User: A glutamine on a loop of my target touches both chains of an antibody Fv in the starting model. The target is small ribosomal subunit protein bS6c from Gracilaria tenuistipitata var. liui.

Target sequence: MNLNKYETIYILQPNITESENLILINEYKALIKKYGGNNIVVQHKGRRHLNYNIKSYYDGIYVQINYTASSNLVRILEKAMRLSQHVIRYMTIKNCHMNDIKI

Starting Fv: VH: QVQLVQSGAEVKKPGSSVKVSCKASGYISDFYTISWVRQAPGQGLEYLGIIAPLFGIANYNEKFKGRVTITADKSTSTAYMELSSLRSEDTAVYYCARSFSLLIYSPSGFDVWGQGTMVTVSS VL: DVVMTQSPLSLPVTLGQPASISCRSSQSLLSGNGKTYLYWFQQRPGQSPRRLIYKVSNRDSGVPDRFSGSGSGTDFTLKISRVEAEDVGVYYCMQSLRFPFTFGQGTKLEIK

This is the structural model for those sequences.
């Protein structure tokens, strides 16, 4: 099983409550742990445009999760985000080497 | 195909508790959540709460806060709803319903329902 | 809580004629992800509810094509193009955008 470092940024509907957001983040952390992920770091970026080198911006509540996982786990996590009524957008970046800076 | 089979009818006294089971069969995926919904005689549908059995993460309608507990046993594919401090107005048919989703905030809208469990609260 | 209001609450219909059921929500059911979280259920006498329509207009497998859903935002409609005897029952709309999920009051469809 090959594990890589990933960063997933996801954008929530602005009207999500603190309670809904807390449950959602706990669900994603549990999902990552269940499928063999680790080194989970969550950063709550608040309401804003995403300020990373990404071409698309969206108003909403931004959350960043850094984690170590298999590619299979990334697919499962992104499916959960795609199906969520609260997630507007998501993007996952694999750990970069010098020649892997493409997004 | 998925079937949800619930435990049998119950008669309870006011102030007691009831625990209703909901067993999923024919299901081969981890991708489901179980919701609980009740219907008093001649009345509409009322939502109680939800669980994602794989993780044991649950949420409850605030109307029932402190009285309802929803749990799951993954090894038996069974969800449970326990309602405490029963009153006569808790007399209803209690349904479990499935959504095809791994997480409680990924709803697919209750595509499978159990047969219902009549709970009667009388002195 | 999102309030779901159905109209009418009682719907007598002549066999073979169309029927229409309205559902309004107290807030938009459109998510920022572009999907609308509105569902229709049928409960025949003595039975559990059955999903007919998911996400406004998508018919479930095995649901006759005489059933159709439409609407957007806060206003939604379930239509039956030609009512059959087996359509007798109570119809509920439901939203799943905001927790707790909530149902309309129900519309009882009867053959007159």
């Amino acid at each position: 099983m090959n594990l890589n470092k990933y960063e997933t940024i996801y954008i929530l509907q602005p009207n999500i409550t603190e309670s809904e957001n807390l449950i959602l983040i706990n669900e994603y952390k549990a999902l990552i742990k269940k499928y063999g992920g680790n080194n989970i770091v969550v950063q709550h970026k608040g309401r804003r445009h995403l300020n990373y080198n990404i071409k698309s911006y969206y108003d909403g509540i931004y959350v960043q999760i850094n984690y170590t996982a298999s590619s299979n786990l990334v697919r499962i996590l992104e499916k959960a985000m795609r199906l969520s009524q609260h997630v507007i957008r998501y993007m996952t970046i694999k750990n970069c080497h010098m020649n892997d800076i493409k997004i | 195909q998925v079937q949800l089979v619930q435990s049998g009818a119950e008669v309870k006294k006011p102030g007691s508790s009831v625990k209703v089971s909901c067993k999923a069969s024919g299901y081969i995926s981890d991708f489901y959540t179980i919701s609980w919904v009740r219907q008093a005689p001649g009345q509409g549908l009322e939502y109680l709460g939800i669980i994602a059995p794989l993780f044991g993460i649950a949420n409850y309608n605030e109307k029932f806060k402190g009285r309802v507990t929803i749990t799951a046993d993954k090894s038996t594919s069974t969800a449970y709803m326990e309602l405490s401090s029963l009153r006569s107005e808790d007399t209803a048919v209690y349904y479990c319903a499935r959504s095809f989703s791994l997480l409680i905030y990924s709803p697919s809208g209750f595509d499978v329902w159990g047969q219902g469990t009549m709970v009667t609260v009388s002195s | 809580d999102v309030v779901m209001t159905q109209s009418p609450l009682s719907l007598p219909v002549t066999l073979g004629q169309p029927a229409s059921i309205s559902c309004r929500s107290s807030q938009s059911l459109l998510s920022g992800n572009g999907k609308t979280y509105l569902y229709w259920f049928q409960q025949r006498p003595g039975q559990s509810p059955r999903r007919l329509i998911y996400k406004v207009s998508n018919r479930d497998s095995g649901v006759p094509d005489r059933f159709s859903g439409s609407g957007s935002g806060t206003d939604f409609t379930l239509k039956i193009s030609r009512v059959e005897a087996e359509d007798v029952g109570v119809y509920y709309c439901m939203q799943s955008l905001r927790f707790p999920f909530t149902f309309g009051q129900g519309t009882k469809l009867e053959i007159k």

How does the antibody sit on it?

Reply: That glutamine is Gln85. The light chain (LC) gathers around its loop, while the heavy chain (HC) mostly covers the helix carrying Ile23, Glu27, Leu31 and Lys34. Antibody residues carry HC or LC here, and unprefixed residues are the target's. Numbering is sequential along each chain, with no antibody scheme. All structures and binding changes come from a model's predictions of each variant's interface, and none is measured.

User: What does HC F55L + LC G32H + LC N33V do?

Reply: It is predicted to be neutral, so the starting design remains the reference, the best so far. In CDR-H2, HC Leu55 keeps Ala30 and Lys34 but misses Leu31. In CDR-L1, LC His32 trades a backbone hydrogen bond to Gln13 for packing against Gln13 and Ile88, and LC Val33 loses the bond to the Ser84 backbone. Gains and losses may cancel.

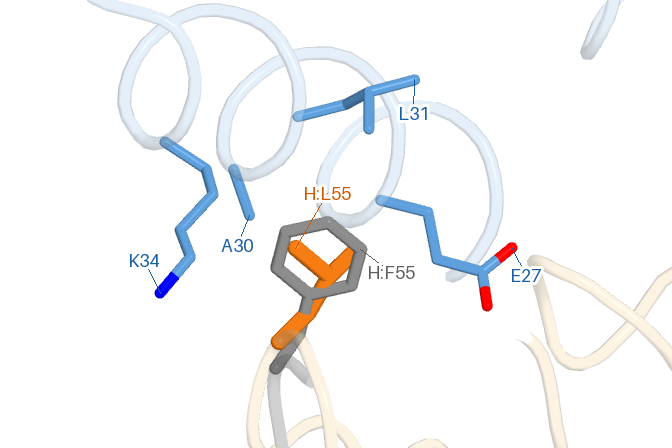
HC F55L beside Glu27, Ala30, Leu31 and Lys34, with the old side chain gray, the new one orange and target residues blue. These views use one predicted model apiece and draw its polar contacts as dashes; the text counts only contacts that most of the models share.

User: And HC Y105T?

Reply: Computed binding goes up, and this becomes the reference. The CDR-H3 tyrosine lies against Glu20, Ile23, Leu24 and His86. Threonine keeps Ile23 and Leu24, packs against Glu27 and hydrogen bonds to it through both backbone and side chain. A short residue with a hydroxyl seems well suited to a carboxylate flanked by hydrophobic side chains.

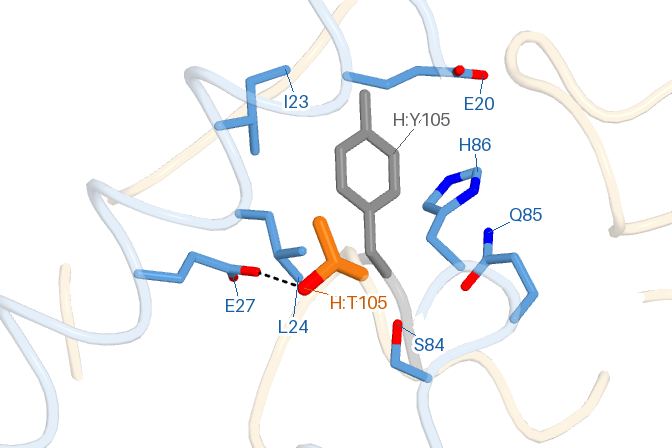
HC Y105T with Glu20, Ile23, Leu24, Glu27 and His86.

User: What about HC L103M + LC G32A?

Reply: The pair is predicted to be deleterious and is dropped. In CDR-H3, HC Met103 keeps leucine's contacts with Glu27 and Tyr28 and extends to Leu31 and Ala80. LC Ala32 meets Ile88 but loses glycine's backbone bond to Gln13. Extra packing is no guarantee of improvement.

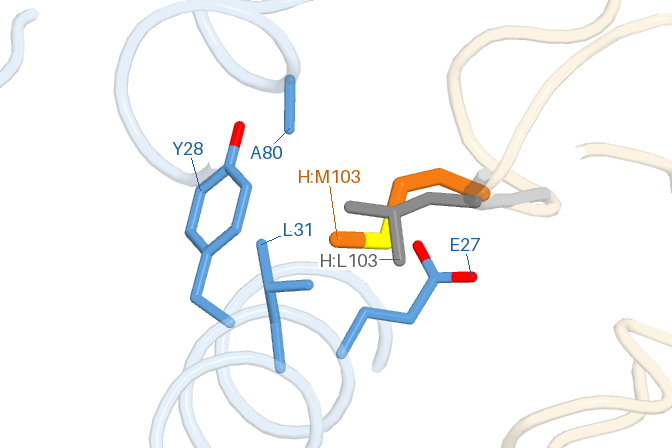
HC L103M with Glu27, Tyr28, Leu31 and Ala80.

User: And HC L103M alone?

Reply: Computed binding goes down slightly, so the reference stands. The longer side chain again reaches Leu31 and Ala80, while HC Phe55 loses touch with Lys34. The milder decline suggests that LC G32A adds to the cost of the pair in this background.

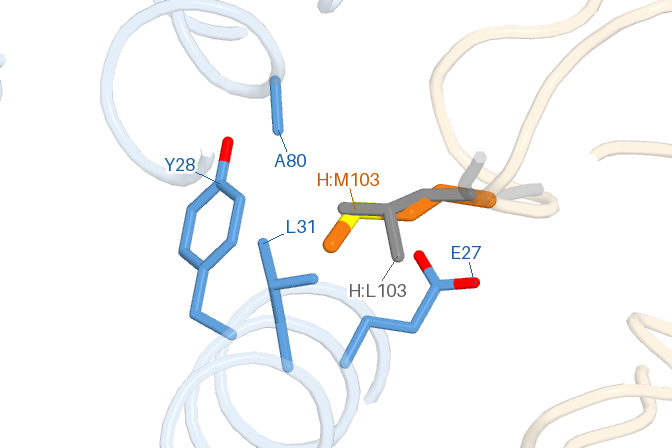
HC L103M alone, among Glu27, Tyr28, Leu31 and Ala80.

User: How does HC I104N fare?

Reply: It is predicted to be deleterious and is not kept. This CDR-H3 position retains its backbone bond to Glu27 but no longer packs against Ile23. Next door, HC Thr105 loses its packing and backbone bond with Glu27. The hydrophobic isoleucine probably both covers Ile23 and helps position its neighbor.

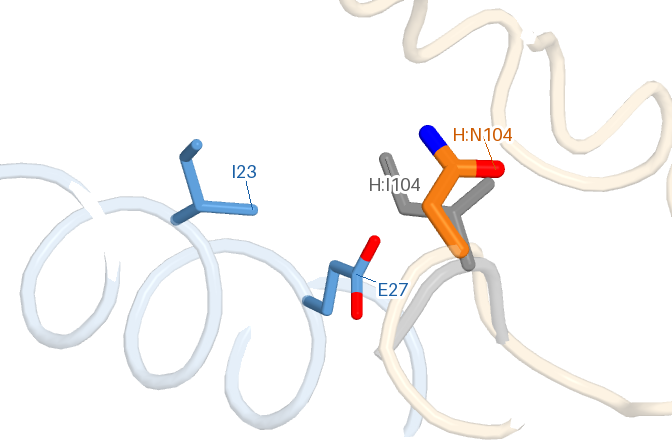
HC I104N with Ile23 and Glu27.

User: What happens with HC L102Y + HC L103M + LC Y37E?

Reply: Computed binding goes up slightly, and all three enter the reference. HC Tyr102 rests on Leu31 as leucine does, and HC Met103 adds Leu31 to Glu27 and Tyr28. In CDR-L1, LC Glu37 takes over tyrosine's packing against Gln85. Nearby, HC Ser106 leaves Leu83 to pack against Gln85 and bond to its backbone, though LC Ser31 and LC Leu97 lose contacts with that glutamine. This design alone cannot assign the credit.

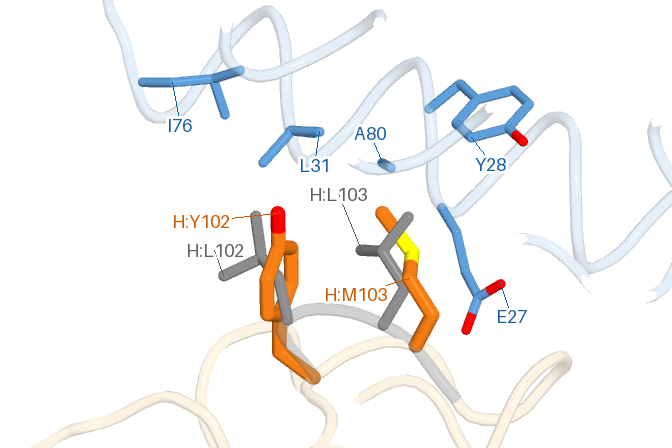
HC L102Y + HC L103M with Glu27, Tyr28, Leu31, Ile76 and Ala80.

User: And HC F31D?

Reply: This substitution is predicted to be beneficial and is carried forward. The CDR-H1 phenylalanine only grazes Tyr35, and aspartate has no stable target contact, so the contacts do not explain the gain. Replacing a little-used hydrophobic ring with a charged group may suit the edge of the interface, but that is conjecture.

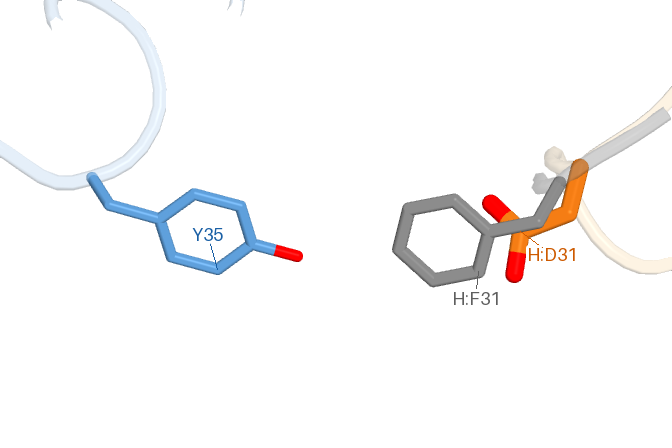
HC F31D with Tyr35.

User: What does HC T105V do?

Reply: Computed binding goes down sharply, and threonine stays. Valine has nearly the same shape, with a methyl in place of the hydroxyl. It still covers Ile23 and Leu24 and touches His86, but every contact it had as threonine with Glu27 disappears. That points to hydrogen bonding with the carboxylate, more than small size, as threonine's advantage.

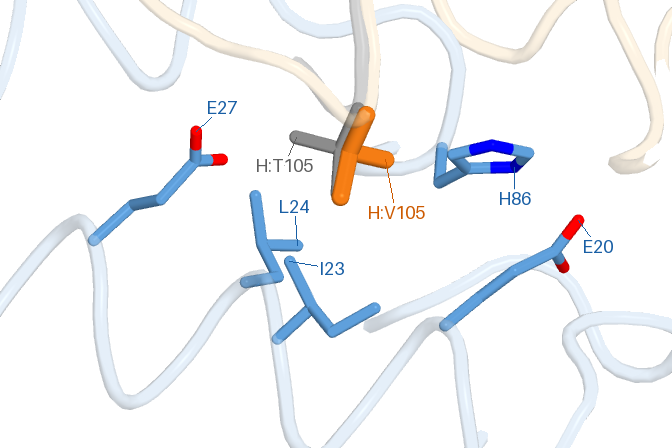
HC T105V with Glu20, Ile23, Leu24, Glu27 and His86.

User: How about HC T105P + LC G32Y?

Reply: It is predicted to be strongly deleterious and is discarded. The model cannot place the antibody reliably, so there are no new contacts to read. Proline lacks the hydroxyl and backbone NH that HC Thr105 can offer Glu27. Tyrosine might crowd the spot where the LC Gly32 backbone now bonds to Lys55 and Gln85. Either or both could be responsible.

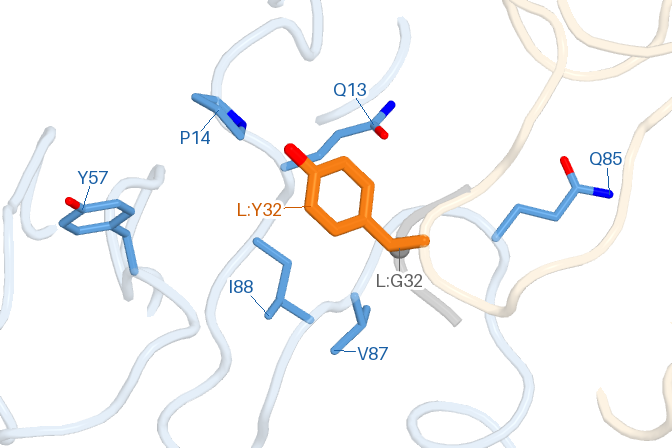
LC G32Y with Gln13, Pro14, Tyr57, Gln85, Val87 and Ile88.

User: What about the reversion LC E37Y?

Reply: Computed binding goes down, so glutamate remains. In the reference, LC Glu37 both packs against Gln85 and hydrogen bonds to it, whereas tyrosine only packs. HC Ser106 and HC Pro107 also lose contacts with Gln85. A slimmer polar side chain appears to fit better beside this glutamine.

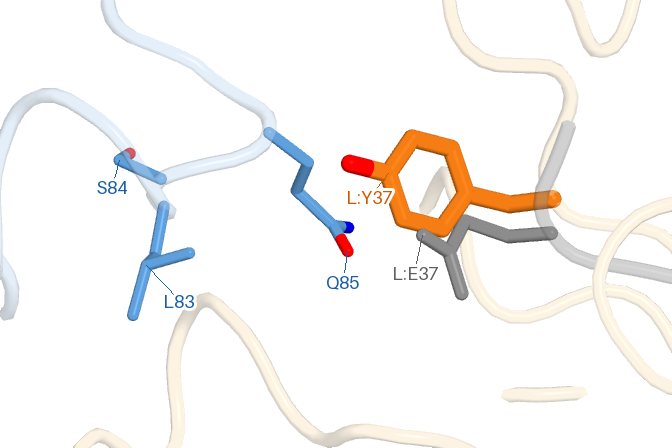
LC E37Y with Leu83, Ser84 and Gln85.

User: And HC M103Y?

Reply: That is predicted to be deleterious, and the reference is unchanged. Tyrosine keeps Glu27 and reaches Ala80 but gives up methionine's contacts with Tyr28 and Leu31. HC Tyr102 comes off Leu31 too. A rigid ring probably follows this helix surface less well than an aliphatic chain.

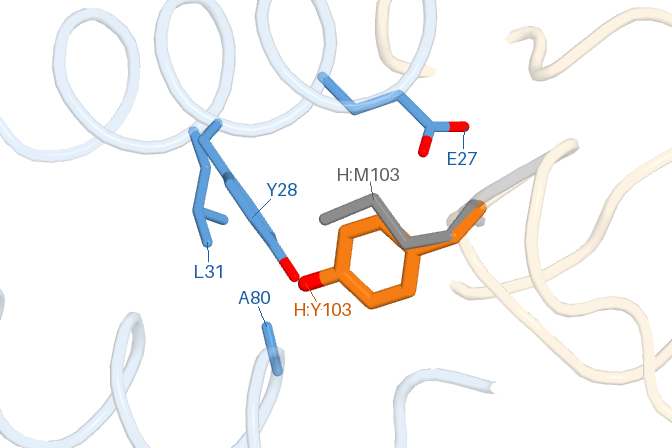
HC M103Y with Glu27, Tyr28, Leu31 and Ala80.

User: What does LC E37Q give?

Reply: Computed binding is about level, and the reference keeps glutamate. Glutamine preserves the packing against Gln85 without the hydrogen bond, and HC Pro107 again loses its backbone bond there. Neither those bonds nor the negative charge therefore seems essential, and tyrosine's disadvantage may lie in its bulk or shape.

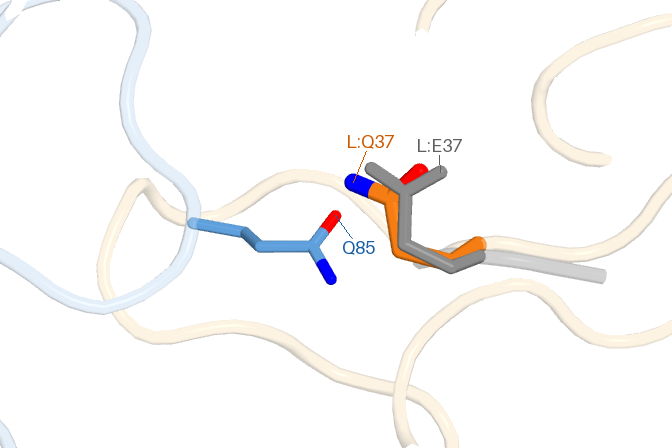
LC E37Q with Gln85.

User: How does HC Y102F compare?

Reply: It is predicted to be deleterious, so tyrosine stays. Both rings lie against Leu31, and the tyrosine hydroxyl shows no bond to the target. CDR-L1 contacts shift, with LC Gly32 losing its bond to Lys55 as its neighbors gain others, but the contacts offer no clear explanation.

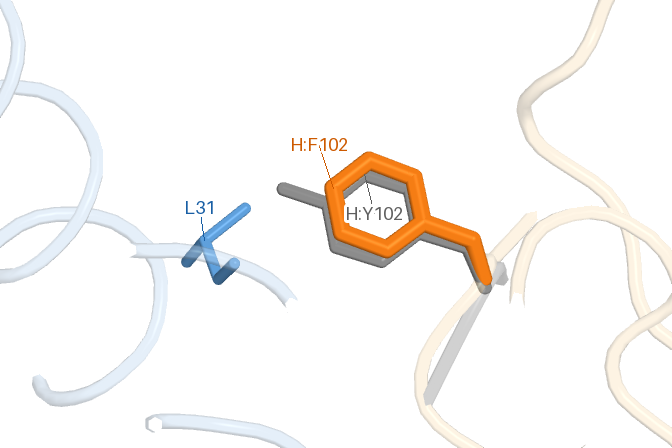
HC Y102F with Leu31.

User: And HC F55M?

Reply: Computed binding goes down, and the design is set aside. Methionine holds Ala30 and Leu31 but exchanges Lys34 for Glu27. HC Tyr102 moves from Leu31 to Ile76, and the framework residue HC Lys74 ends up near the similarly charged Lys34. Phenylalanine may seat CDR-H2 better, although the neutral design containing leucine cautions against calling a ring essential.

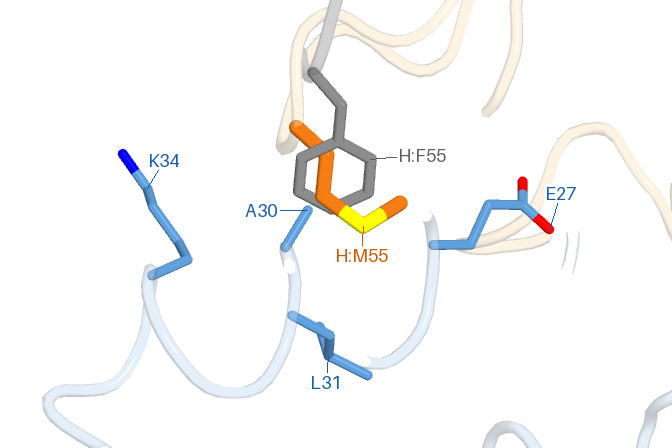
HC F55M with Glu27, Ala30, Leu31 and Lys34.

User: What about LC G32A alone?

Reply: It is predicted to be slightly beneficial and joins the reference. Alanine keeps glycine's backbone bonds to Lys55 and Gln85 and adds packing against His86, Val87 and Ile88, though LC Asn33 loses its bond to Ser84. In the earlier pair, the same substitution costs a backbone bond to Gln13. Its value seems to depend on how the loop already sits.

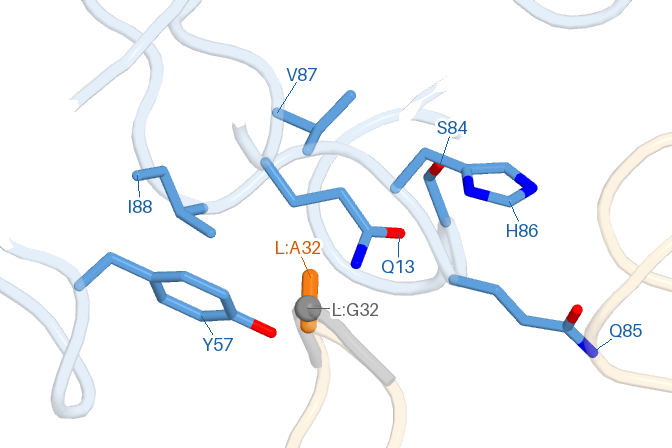
LC G32A with Gln13, Gln85, His86, Val87 and Ile88.

User: And HC S101G + LC F99L?

Reply: Computed binding goes up slightly, making this the reference. Neither serine nor glycine at HC position 101 has a lasting target contact. In CDR-L3, LC Phe99 only brushes Glu20, whereas LC Leu99 bonds to it through the backbone. That bond may help, as may glycine's flexibility in CDR-H3, but their effects cannot be separated.

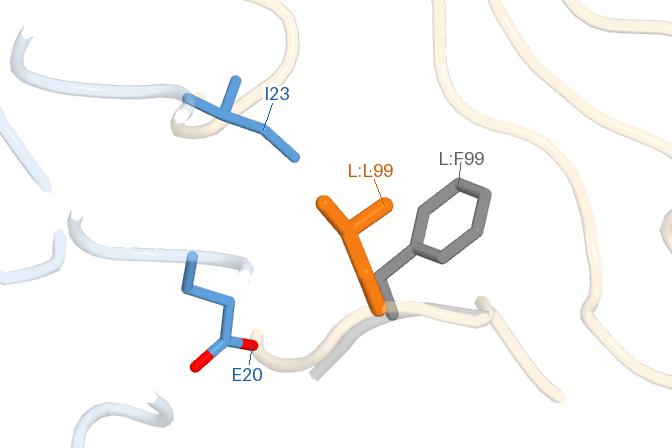
LC F99L with Glu20 and Ile23.

User: Which design is best overall?

Reply: This latest reference, whose predicted binding is far better than the start's and whose interface is modelled with confidence. It carries HC F31D + S101G + L102Y + L103M + Y105T and LC G32A + Y37E + F99L.

Its sequence: VH: QVQLVQSGAEVKKPGSSVKVSCKASGYISDDYTISWVRQAPGQGLEYLGIIAPLFGIANYNEKFKGRVTITADKSTSTAYMELSSLRSEDTAVYYCARSFGYMITSPSGFDVWGQGTMVTVSS VL: DVVMTQSPLSLPVTLGQPASISCRSSQSLLSANGKTELYWFQQRPGQSPRRLIYKVSNRDSGVPDRFSGSGSGTDFTLKISRVEAEDVGVYYCMQSLRLPFTFGQGTKLEIK

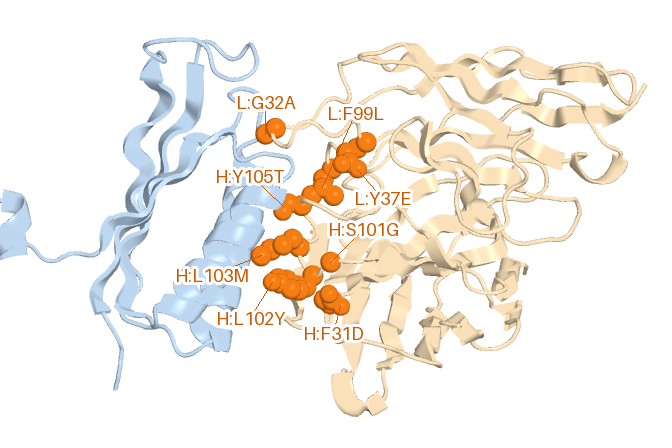
The whole final complex, with the target pale blue, the binder pale orange and side chains that differ from the start as orange spheres.

User: What does this target want from a binder?

Reply: The predictions favor hydrogen bonds to Glu27 surrounded by hydrophobic packing along its helix. HC Thr105 supplies a hydroxyl and a backbone bond, while HC Ile104 adds another backbone bond and covers Ile23. Around Tyr28, Leu31 and Lys34, they favor an aliphatic chain at HC 103, tyrosine at HC 102 and phenylalanine at HC 55. At the periphery, aspartate is preferred to phenylalanine at HC 31.

On the Gln85 loop, they favor glutamate or glutamine at LC 37, and alanine at LC 32 provided its backbone bonds survive. LC Arg98 forms a salt bridge with Glu20 in both the starting and final models, though no substitution tests it.

They argue most strongly against giving up the Glu27 bonds at HC 105. They also disfavor asparagine at HC 104, methionine at HC 55, phenylalanine at HC 102, and a bulky tyrosine at HC 103 or LC 37.